Student: The target is a bacterial nucleotidyltransferase domain-containing protein.

Target sequence: MTMSMSMAVATDIEDKVRRFLRLASGKIRIVQAYLFGSSAKGTRHEWSDIDIAIVSPDFSGDPFEDSKLFFPFILQVDRAIEVHPFRPEAFTEANPFVKEILASGVPVEVVSLE

Starting minibinder: LSPKEVFSLLPLNVLKLRAKKVAYVAKDEGAKEDAKAEARKTFAYIREKVKKSDLSDEAKKALNNAVDASEKEIDGI

The predicted pose of the binder on its target:
């Protein structure tokens, strides 16, 4: 599956993000995904996280339960991946965190599984 | 890693998510305070789960130290 990324995103980061999203989409319906933080801006250091916001109606809103859905895939691909889960109704500009993600993040196309 | 080892790492991941959110919204004082409050609820939850767990004393100490470190981190933001 081909996924679109900004020119500022390093190729290895793009590959890791695509691998992770492909695996995770087998377990949860991913409506939207955004790469944000230093990886989205090309200012990444070797200690930097790969921050991915994921929007899914399958998330409960409990960070521990939601993390169980994708954490094995993080370990499988790269431990630097940090998934920030959002229910669809929470992913709006009224949420200051989402506003920051939308301001500087890079949208990532994902495969929906039904 | 075994499933038990994966499960013991989840609290560390959630701590990172909370600290990242505080930093990201820090320029908005209201949002920063709300994110800190959310993080402190998470700290209390993890401490309680660690206390009730059957993890080794060494593992419990490591997780409580991680919570303490995260608390100091957000207090400095």
């Amino acid at each position: 599956m081909t996924m679109s990324m900004s020119m500022a995103v390093a190729t290895d980061i793009e590959d890791k993000v695509r691998r992770f999203l492909r695996l995770a989409s087998g377990k949860i319906r991913i409506v939207q995904a955004y790469l944000f933080g230093s990886s989205a801006k090309g200012t990444r250091h070797e200690w930097s996280d790969i921050d991915i916001a994921i929007v899914s109606p399958d998330f409960s809103g409990d960070p521990f339960e939601d993390s169980k859905l994708f954490f094995p895939f993080i370990l499988q691909v790269d431990r630097a991946i940090e998934v920030h889960p959002f229910r669809p109704e929470a992913f709006t500009e009224a949420n200051p965190f989402v506003k920051e993600i939308l301001a500087s993040g890079v949208p990532v196309e994902v495969v929906s599984l039904e | 890693l075994s499933p038990k080892e994966v499960f013991s790492l989840l609290p560390l991941n959630v701590l990172k998510l909370r600290a990242k959110k505080v930093a990201y919204v820090a320029k908005d004082e209201g949002a920063k305070e709300d994110a800190k409050a959310e993080a402190r609820k998470t700290f209390a939850y993890i401490r309680e789960k660690v206390k009730k767990s059957d993890l080794s004393d060494e593992a419990k100490k490591a997780l409580n130290n991680a919570v303490d470190a995260s608390e100091k981190e957000i207090d400095g933001i």

Tutor: All structures and binding outcomes here are computed predictions, not measurements.

Student: The first step mutates the binder with V14L, V25S and I46V. Val14 touches target Pro63 and Phe64, Val25 target Pro96 and Phe97, and Ile46 target Phe64. How is binding affected?

Tutor: Predicted binding suffers, so the start remains the working design. No reliable pose emerges. Reshaping three hydrophobic contacts together may spoil the fit.

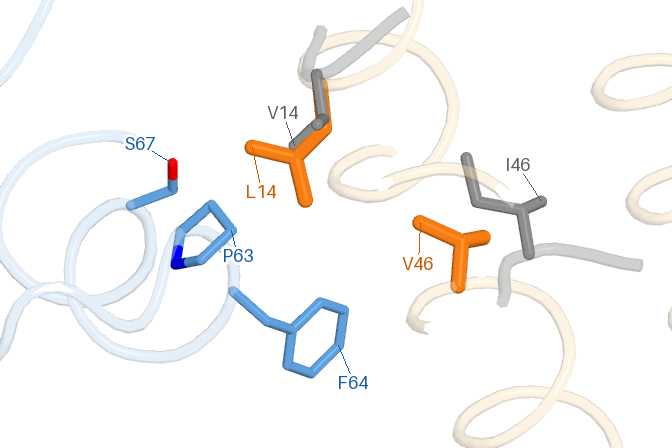
V14L and I46V near target Pro63 and Phe64, with old side chains gray, new ones orange and target residues blue. Dashes in these pictures mark polar contacts in a single prediction; the text counts only contacts that most of the models share.

Student: Neither Glu38 nor Lys49 of the binder contacts the target steadily. What is the outcome of E38Q with K49E?

Tutor: A large predicted reduction, with no dependable pose. The contacts don't explain it.

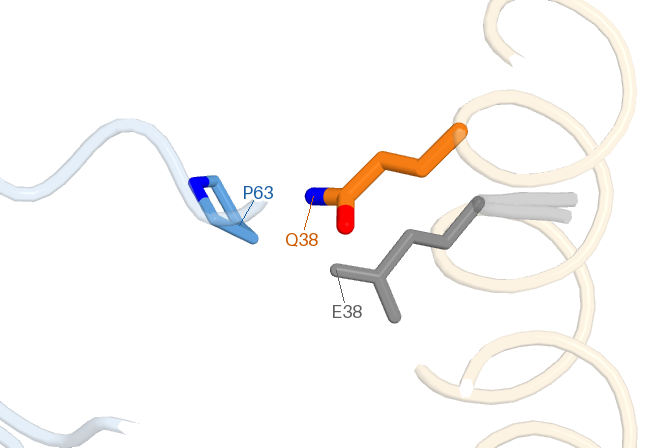
E38Q near target Pro63.

Student: Binder Val6 only grazes target Phe71. Could V6E boost binding?

Tutor: Yes, predicted binding rises, and this becomes the working design. Glu6 makes no consistent target contact, so the cause is unclear.

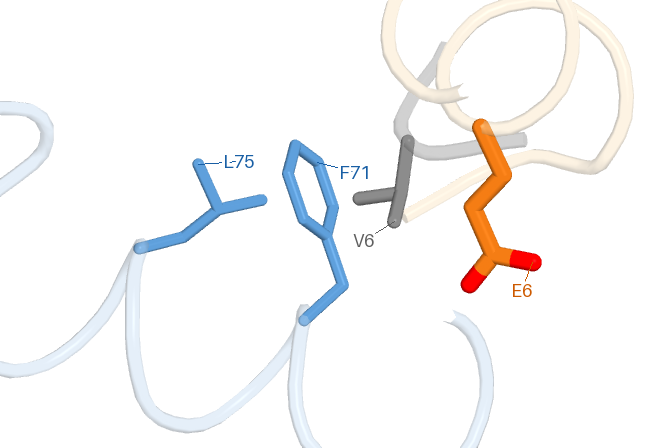
V6E near target Phe71 and Leu75.

Student: Binder Lys21 rests on target Phe97, and Tyr45 on target Phe64. Does K21N with Y45F enhance affinity?

Tutor: No, predicted affinity is greatly diminished. Both keep their partners, but binder Asn13 loses a hydrogen bond to target Ser67, and binder Tyr24 leaves target Glu100. The interface may have shifted subtly.

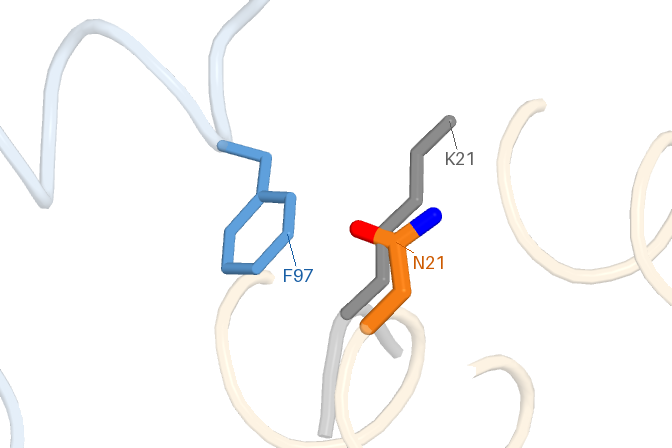
K21N beside target Phe97.

Student: Binder Asn13 hydrogen-bonds to target Ser67 and touches Phe71, while binder Arg18 brushes target Pro63. Does N13Y with R18Q make a weaker or stronger partner?

Tutor: Stronger, by prediction, and both carry forward. Tyr13 contacts target Ser67, Phe70, Phe71, Ile74 and Glu82 and hydrogen-bonds to the Val83 backbone. Gln18 settles against target Pro63. Tyrosine plausibly suits this site by combining a ring for hydrophobic neighbours with a hydroxyl for the strand, though neither mutation is tested alone.

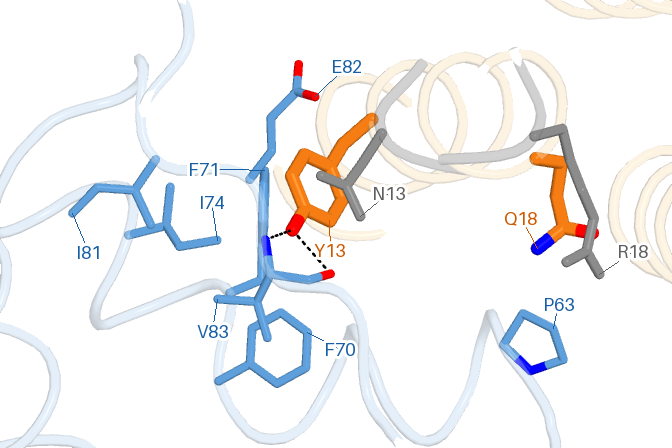
N13Y and R18Q with target Pro63, Phe70, Phe71, Ile74 and Val83.

Student: Binder Gln18 touches target Pro63, and Lys20 forms salt bridges with target Asp49, Asp51 and Glu82. What do Q18M and K20Y do?

Tutor: Modelled binding suffers badly, and the pose changes. Met18 has no stable partner, while Tyr20 lies against target Phe64, Lys68 and Phe71. Removing the charge that faces the acidic cluster may release the original arrangement.

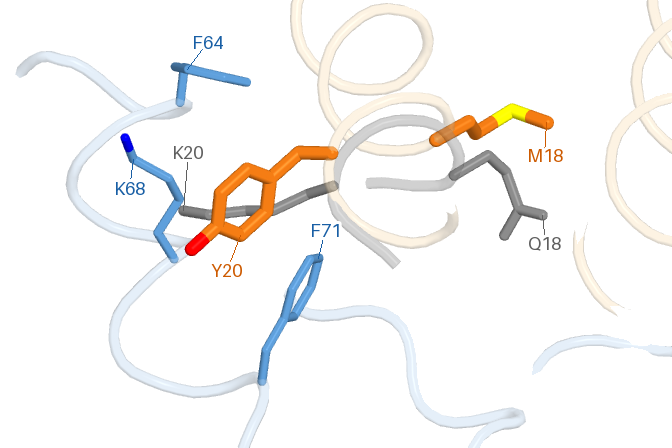
K20Y and Q18M with target Phe64, Lys68 and Phe71, the old binder laid onto the new pose.

Student: Binder Tyr13 bonds to the target's Val83 backbone, Lys16 pairs with target Asp49 and Glu82, and Lys21 touches target Phe97. What comes of Y13F, K16Y and K21M?

Tutor: A steep predicted reduction, without a trustworthy pose. A hydroxyl and two positive charges disappear together, so lost polar anchoring is plausible, but the blame can't be divided.

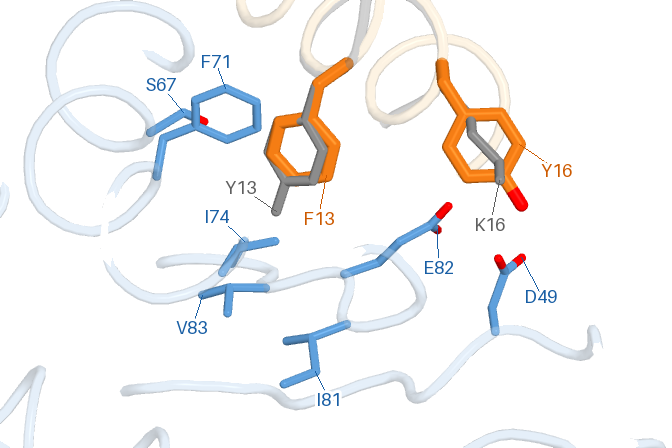
Y13F and K16Y near target Asp49, Glu82 and Val83, the variant laid onto the earlier design's pose.

Student: Binder Leu9 touches target Phe71 and Leu75, and Tyr13 spans target Ser67 to Val83's backbone. Could L9Y with Y13M boost binding?

Tutor: No, it is predicted to reduce binding sharply. Tyr9 keeps only target Phe71, and Met13 only target Phe70 and Phe71. Methionine cannot reproduce the hydroxyl's hydrogen bond, which may account for part of the loss.

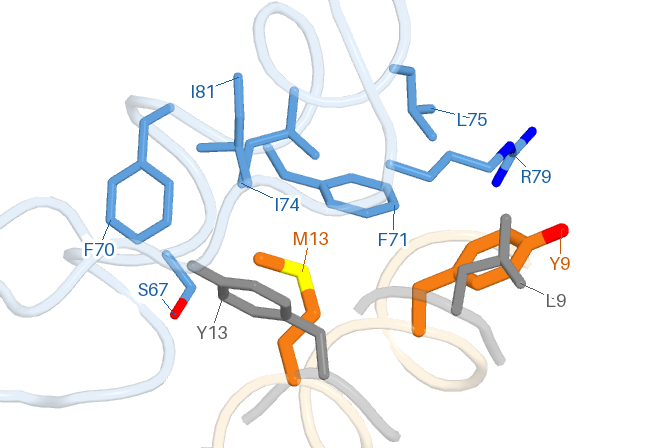
Y13M and L9Y with target Phe70, Phe71, Ile74 and Leu75.

Student: Binder Leu1 lies on target Phe71 and Pro72, and Glu5 on target Leu75. Is affinity enhanced by L1I with E5I?

Tutor: No, predicted affinity is comparable, and neither is kept. Ile1 meets target Lys68 and Phe71, and Ile5 target Phe71 and Leu75. Extra hydrophobicity at this edge seems to add little.

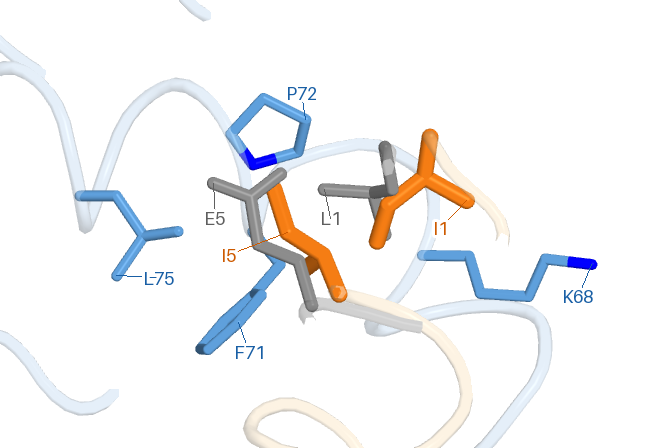
L1I and E5I with target Lys68, Phe71, Pro72 and Leu75.

Student: Binder Lys21 and Val25 both touch target Phe97. Is the K21I, V25W variant weaker or stronger?

Tutor: Weaker, the model suggests. Ile21 just skims target His84, and Trp25 lies on target Asn95 and Pro96. Both leave Phe97, so added bulk apparently fails to replace the original fit.

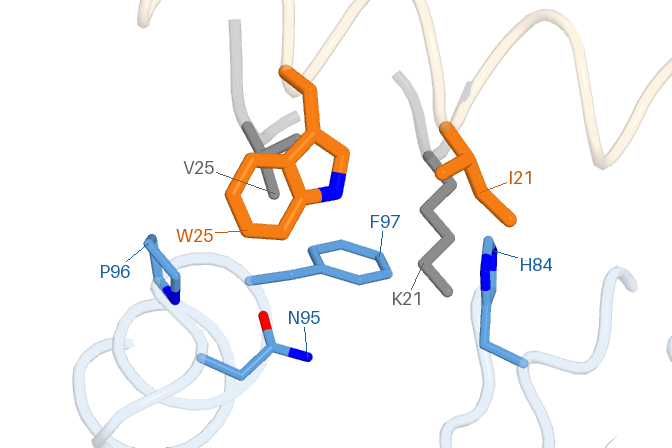
V25W and K21I with target His84, Asn95, Pro96 and Phe97.

Student: In the working design, binder Glu6 now forms a salt bridge with target Lys68. How does E6R affect binding?

Tutor: Predicted binding is essentially unaltered, so Glu6 stays. Arg6 contacts target Leu75, while binder Leu1 and Glu5 lose contacts. Tolerance of a charge reversal suggests that bridge is dispensable.

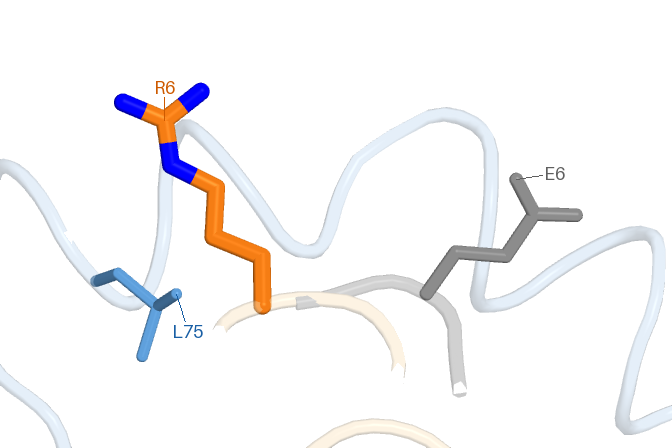
E6R near target Leu75, the old binder laid onto the new pose.

Student: Binder Glu6 pairs with target Lys68, and Leu10 sits among target Phe64, Ser67, Lys68 and Phe71. What follows from E6D with L10F?

Tutor: A large predicted reduction. Asp6 only grazes target Phe71 and Leu75, and Phe10 keeps leucine's neighbours. Since position 6 tolerates arginine, crowding by the new ring is the likelier cause, though unproven.

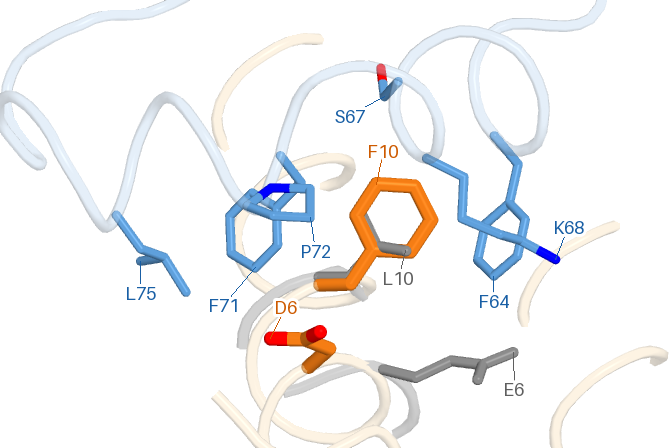
L10F and E6D with target Phe64, Ser67, Lys68 and Phe71.

Student: Binder Glu5 touches target Leu75, and Glu38 now touches target Pro63. Could E5Q with E38K boost binding?

Tutor: No, binding is expected to fall. Neither replacement holds a target contact, and binder Asp28 leaves target Pro96. Small peripheral losses may add up.

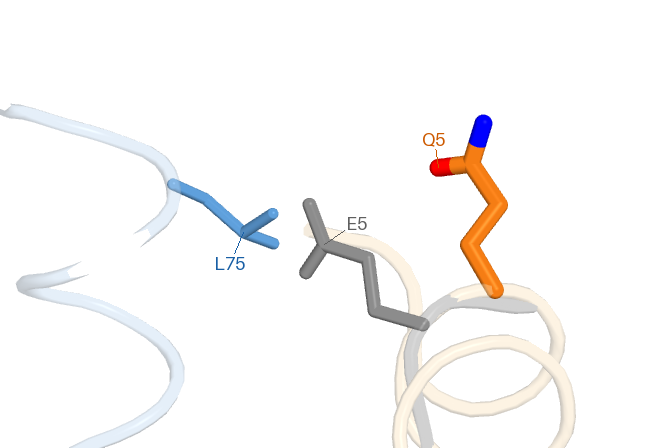
E5Q near target Leu75.

Student: Binder Leu1 touches target Phe71 and Pro72, and Tyr24 target Phe36, Phe97 and Glu100. Does L1I with Y24R enhance affinity?

Tutor: Yes, predicted affinity is enhanced, and both join the working design. Ile1 touches target Leu75. Arg24 keeps target Phe97 and forms a salt bridge with Asp51. Arginine can lie along a ring while reaching an acid, which may explain the gain, although it isn't isolated.

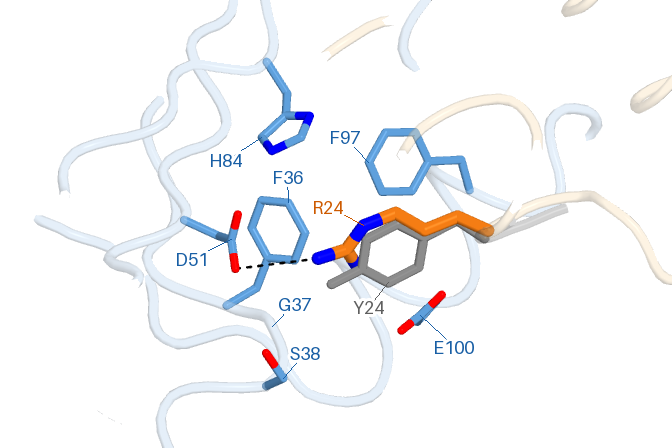
Y24R with target Phe36, Asp51, Phe97 and Glu100.

Student: Binder Leu10 nestles between target Phe64 and Phe71, Gln18 touches target Pro63, and Tyr45 contacts target Phe64 and hydrogen-bonds to Glu65. Weaker or stronger with L10P, Q18K and Y45F?

Tutor: Much weaker in the prediction, with no credible pose. Proline may distort the main binding helix, and phenylalanine lacks the bonding hydroxyl. Either could contribute, as could the added charge.

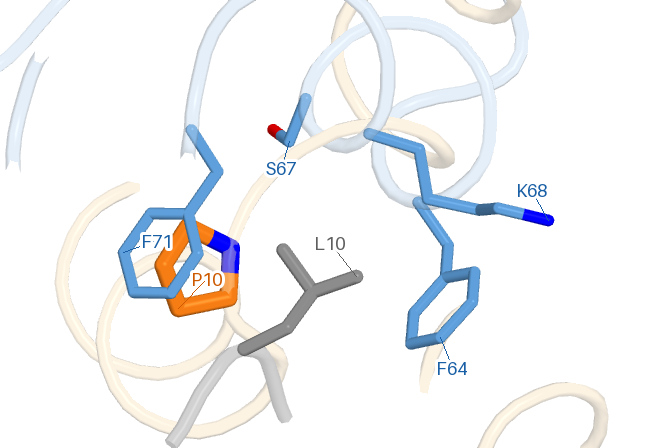
L10P near target Phe64 and Phe71, the variant laid onto the earlier design's pose.

Student: Binder Leu17 lies against target Glu82 and His84. What is the effect of L17K?

Tutor: Predicted binding suffers greatly, even though Lys17 touches target Glu82 and hydrogen-bonds to Ser67 and the Val83 backbone. Those bonds probably don't repay the cost of taking a charge out of water and losing leucine's packing.

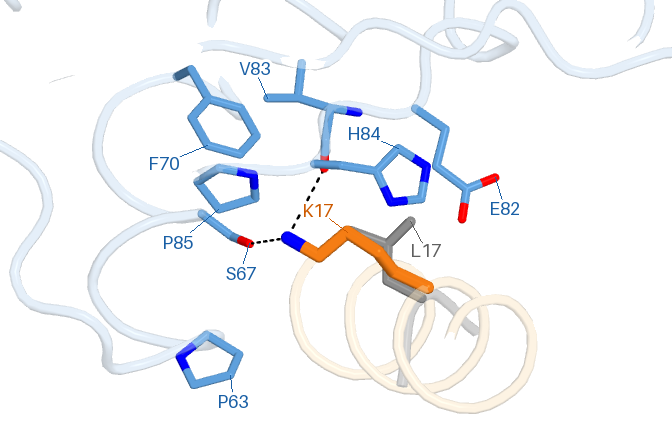
L17K with target Ser67, Glu82, Val83 and His84.

Student: Binder Ile1 touches target Leu75, Pro11 target Phe64, and Glu38 target Pro63. What is the outcome of I1L, P11V and E38Q?

Tutor: A predicted improvement, and all three are kept. Leu1 and Gln38 retain those partners, while Val11 only brushes target Phe64. The contacts offer little explanation, though replacing proline might steady the helix. E38Q also appeared in the second step, so it is evidently not harmful in every context.

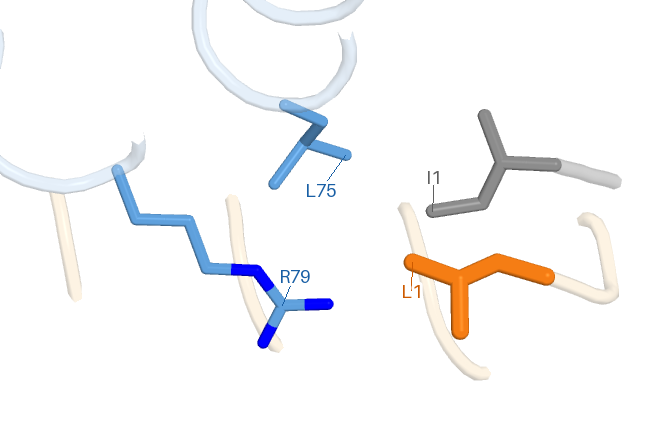
I1L near target Leu75 and Arg79.

Student: Binder Gln38 touches target Pro63. Could Q38M boost binding?

Tutor: No, predicted binding stays level, so Gln38 remains. Met38 makes the same contact, which apparently doesn't need a more hydrophobic side chain.

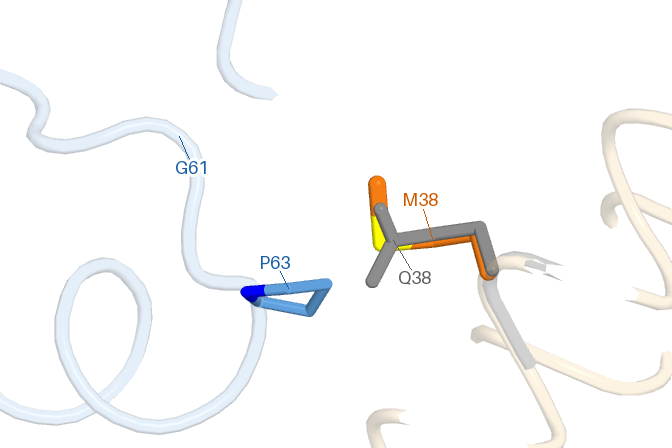
Q38M near target Gly61 and Pro63.

Student: Which design is best overall?

Tutor: The one carrying V6E, P11V, N13Y, R18Q, Y24R and E38Q. It is predicted to bind far better than the start, with a confidently modelled interface.

Final sequence: LSPKEEFSLLVLYVLKLQAKKVARVAKDEGAKEDAKAQARKTFAYIREKVKKSDLSDEAKKALNNAVDASEKEIDGI

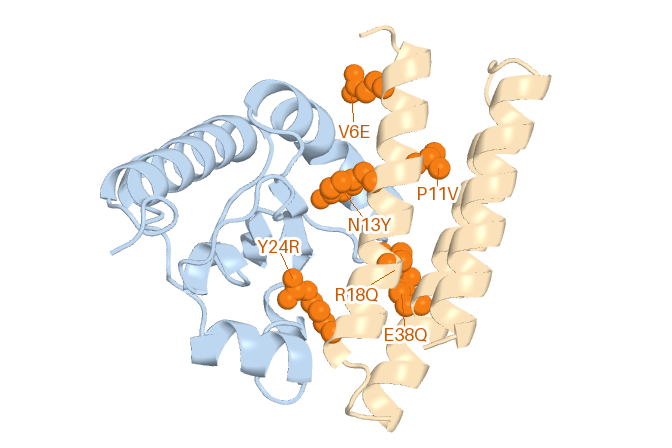
The whole final complex, target pale blue and binder pale orange, with side chains that differ from the start as orange spheres.

Student: What does this target want from a binder?

Tutor: The predictions favor a first helix that covers a hydrophobic patch and brings positive charges to an acidic one. Binder Leu9, Leu10 and Val14 supply modest aliphatic side chains for target Pro63, Phe64 and Phe71. Tyrosine at binder position 13 adds both packing and a hydrogen bond to the target's Val83 backbone.

Binder Lys16, Lys20 and Arg24 meet the target's Asp49, Asp51, Glu82 and Glu100, with Arg24 and Val25 also covering target Phe97. From the second helix, binder Tyr45, Ile46 and Lys49 surround target Phe64, with Tyr45 and Lys49 also bonding to Glu65. Binder positions 1, 6 and 38 allow some variation.

The clearest thing to avoid is lysine in place of binder Leu17. Judging from combined mutations, the predictions also disfavor a ring or proline at binder position 10, removing the hydroxyl at 13 or 45, and replacing the lysines at 16, 20 or 21.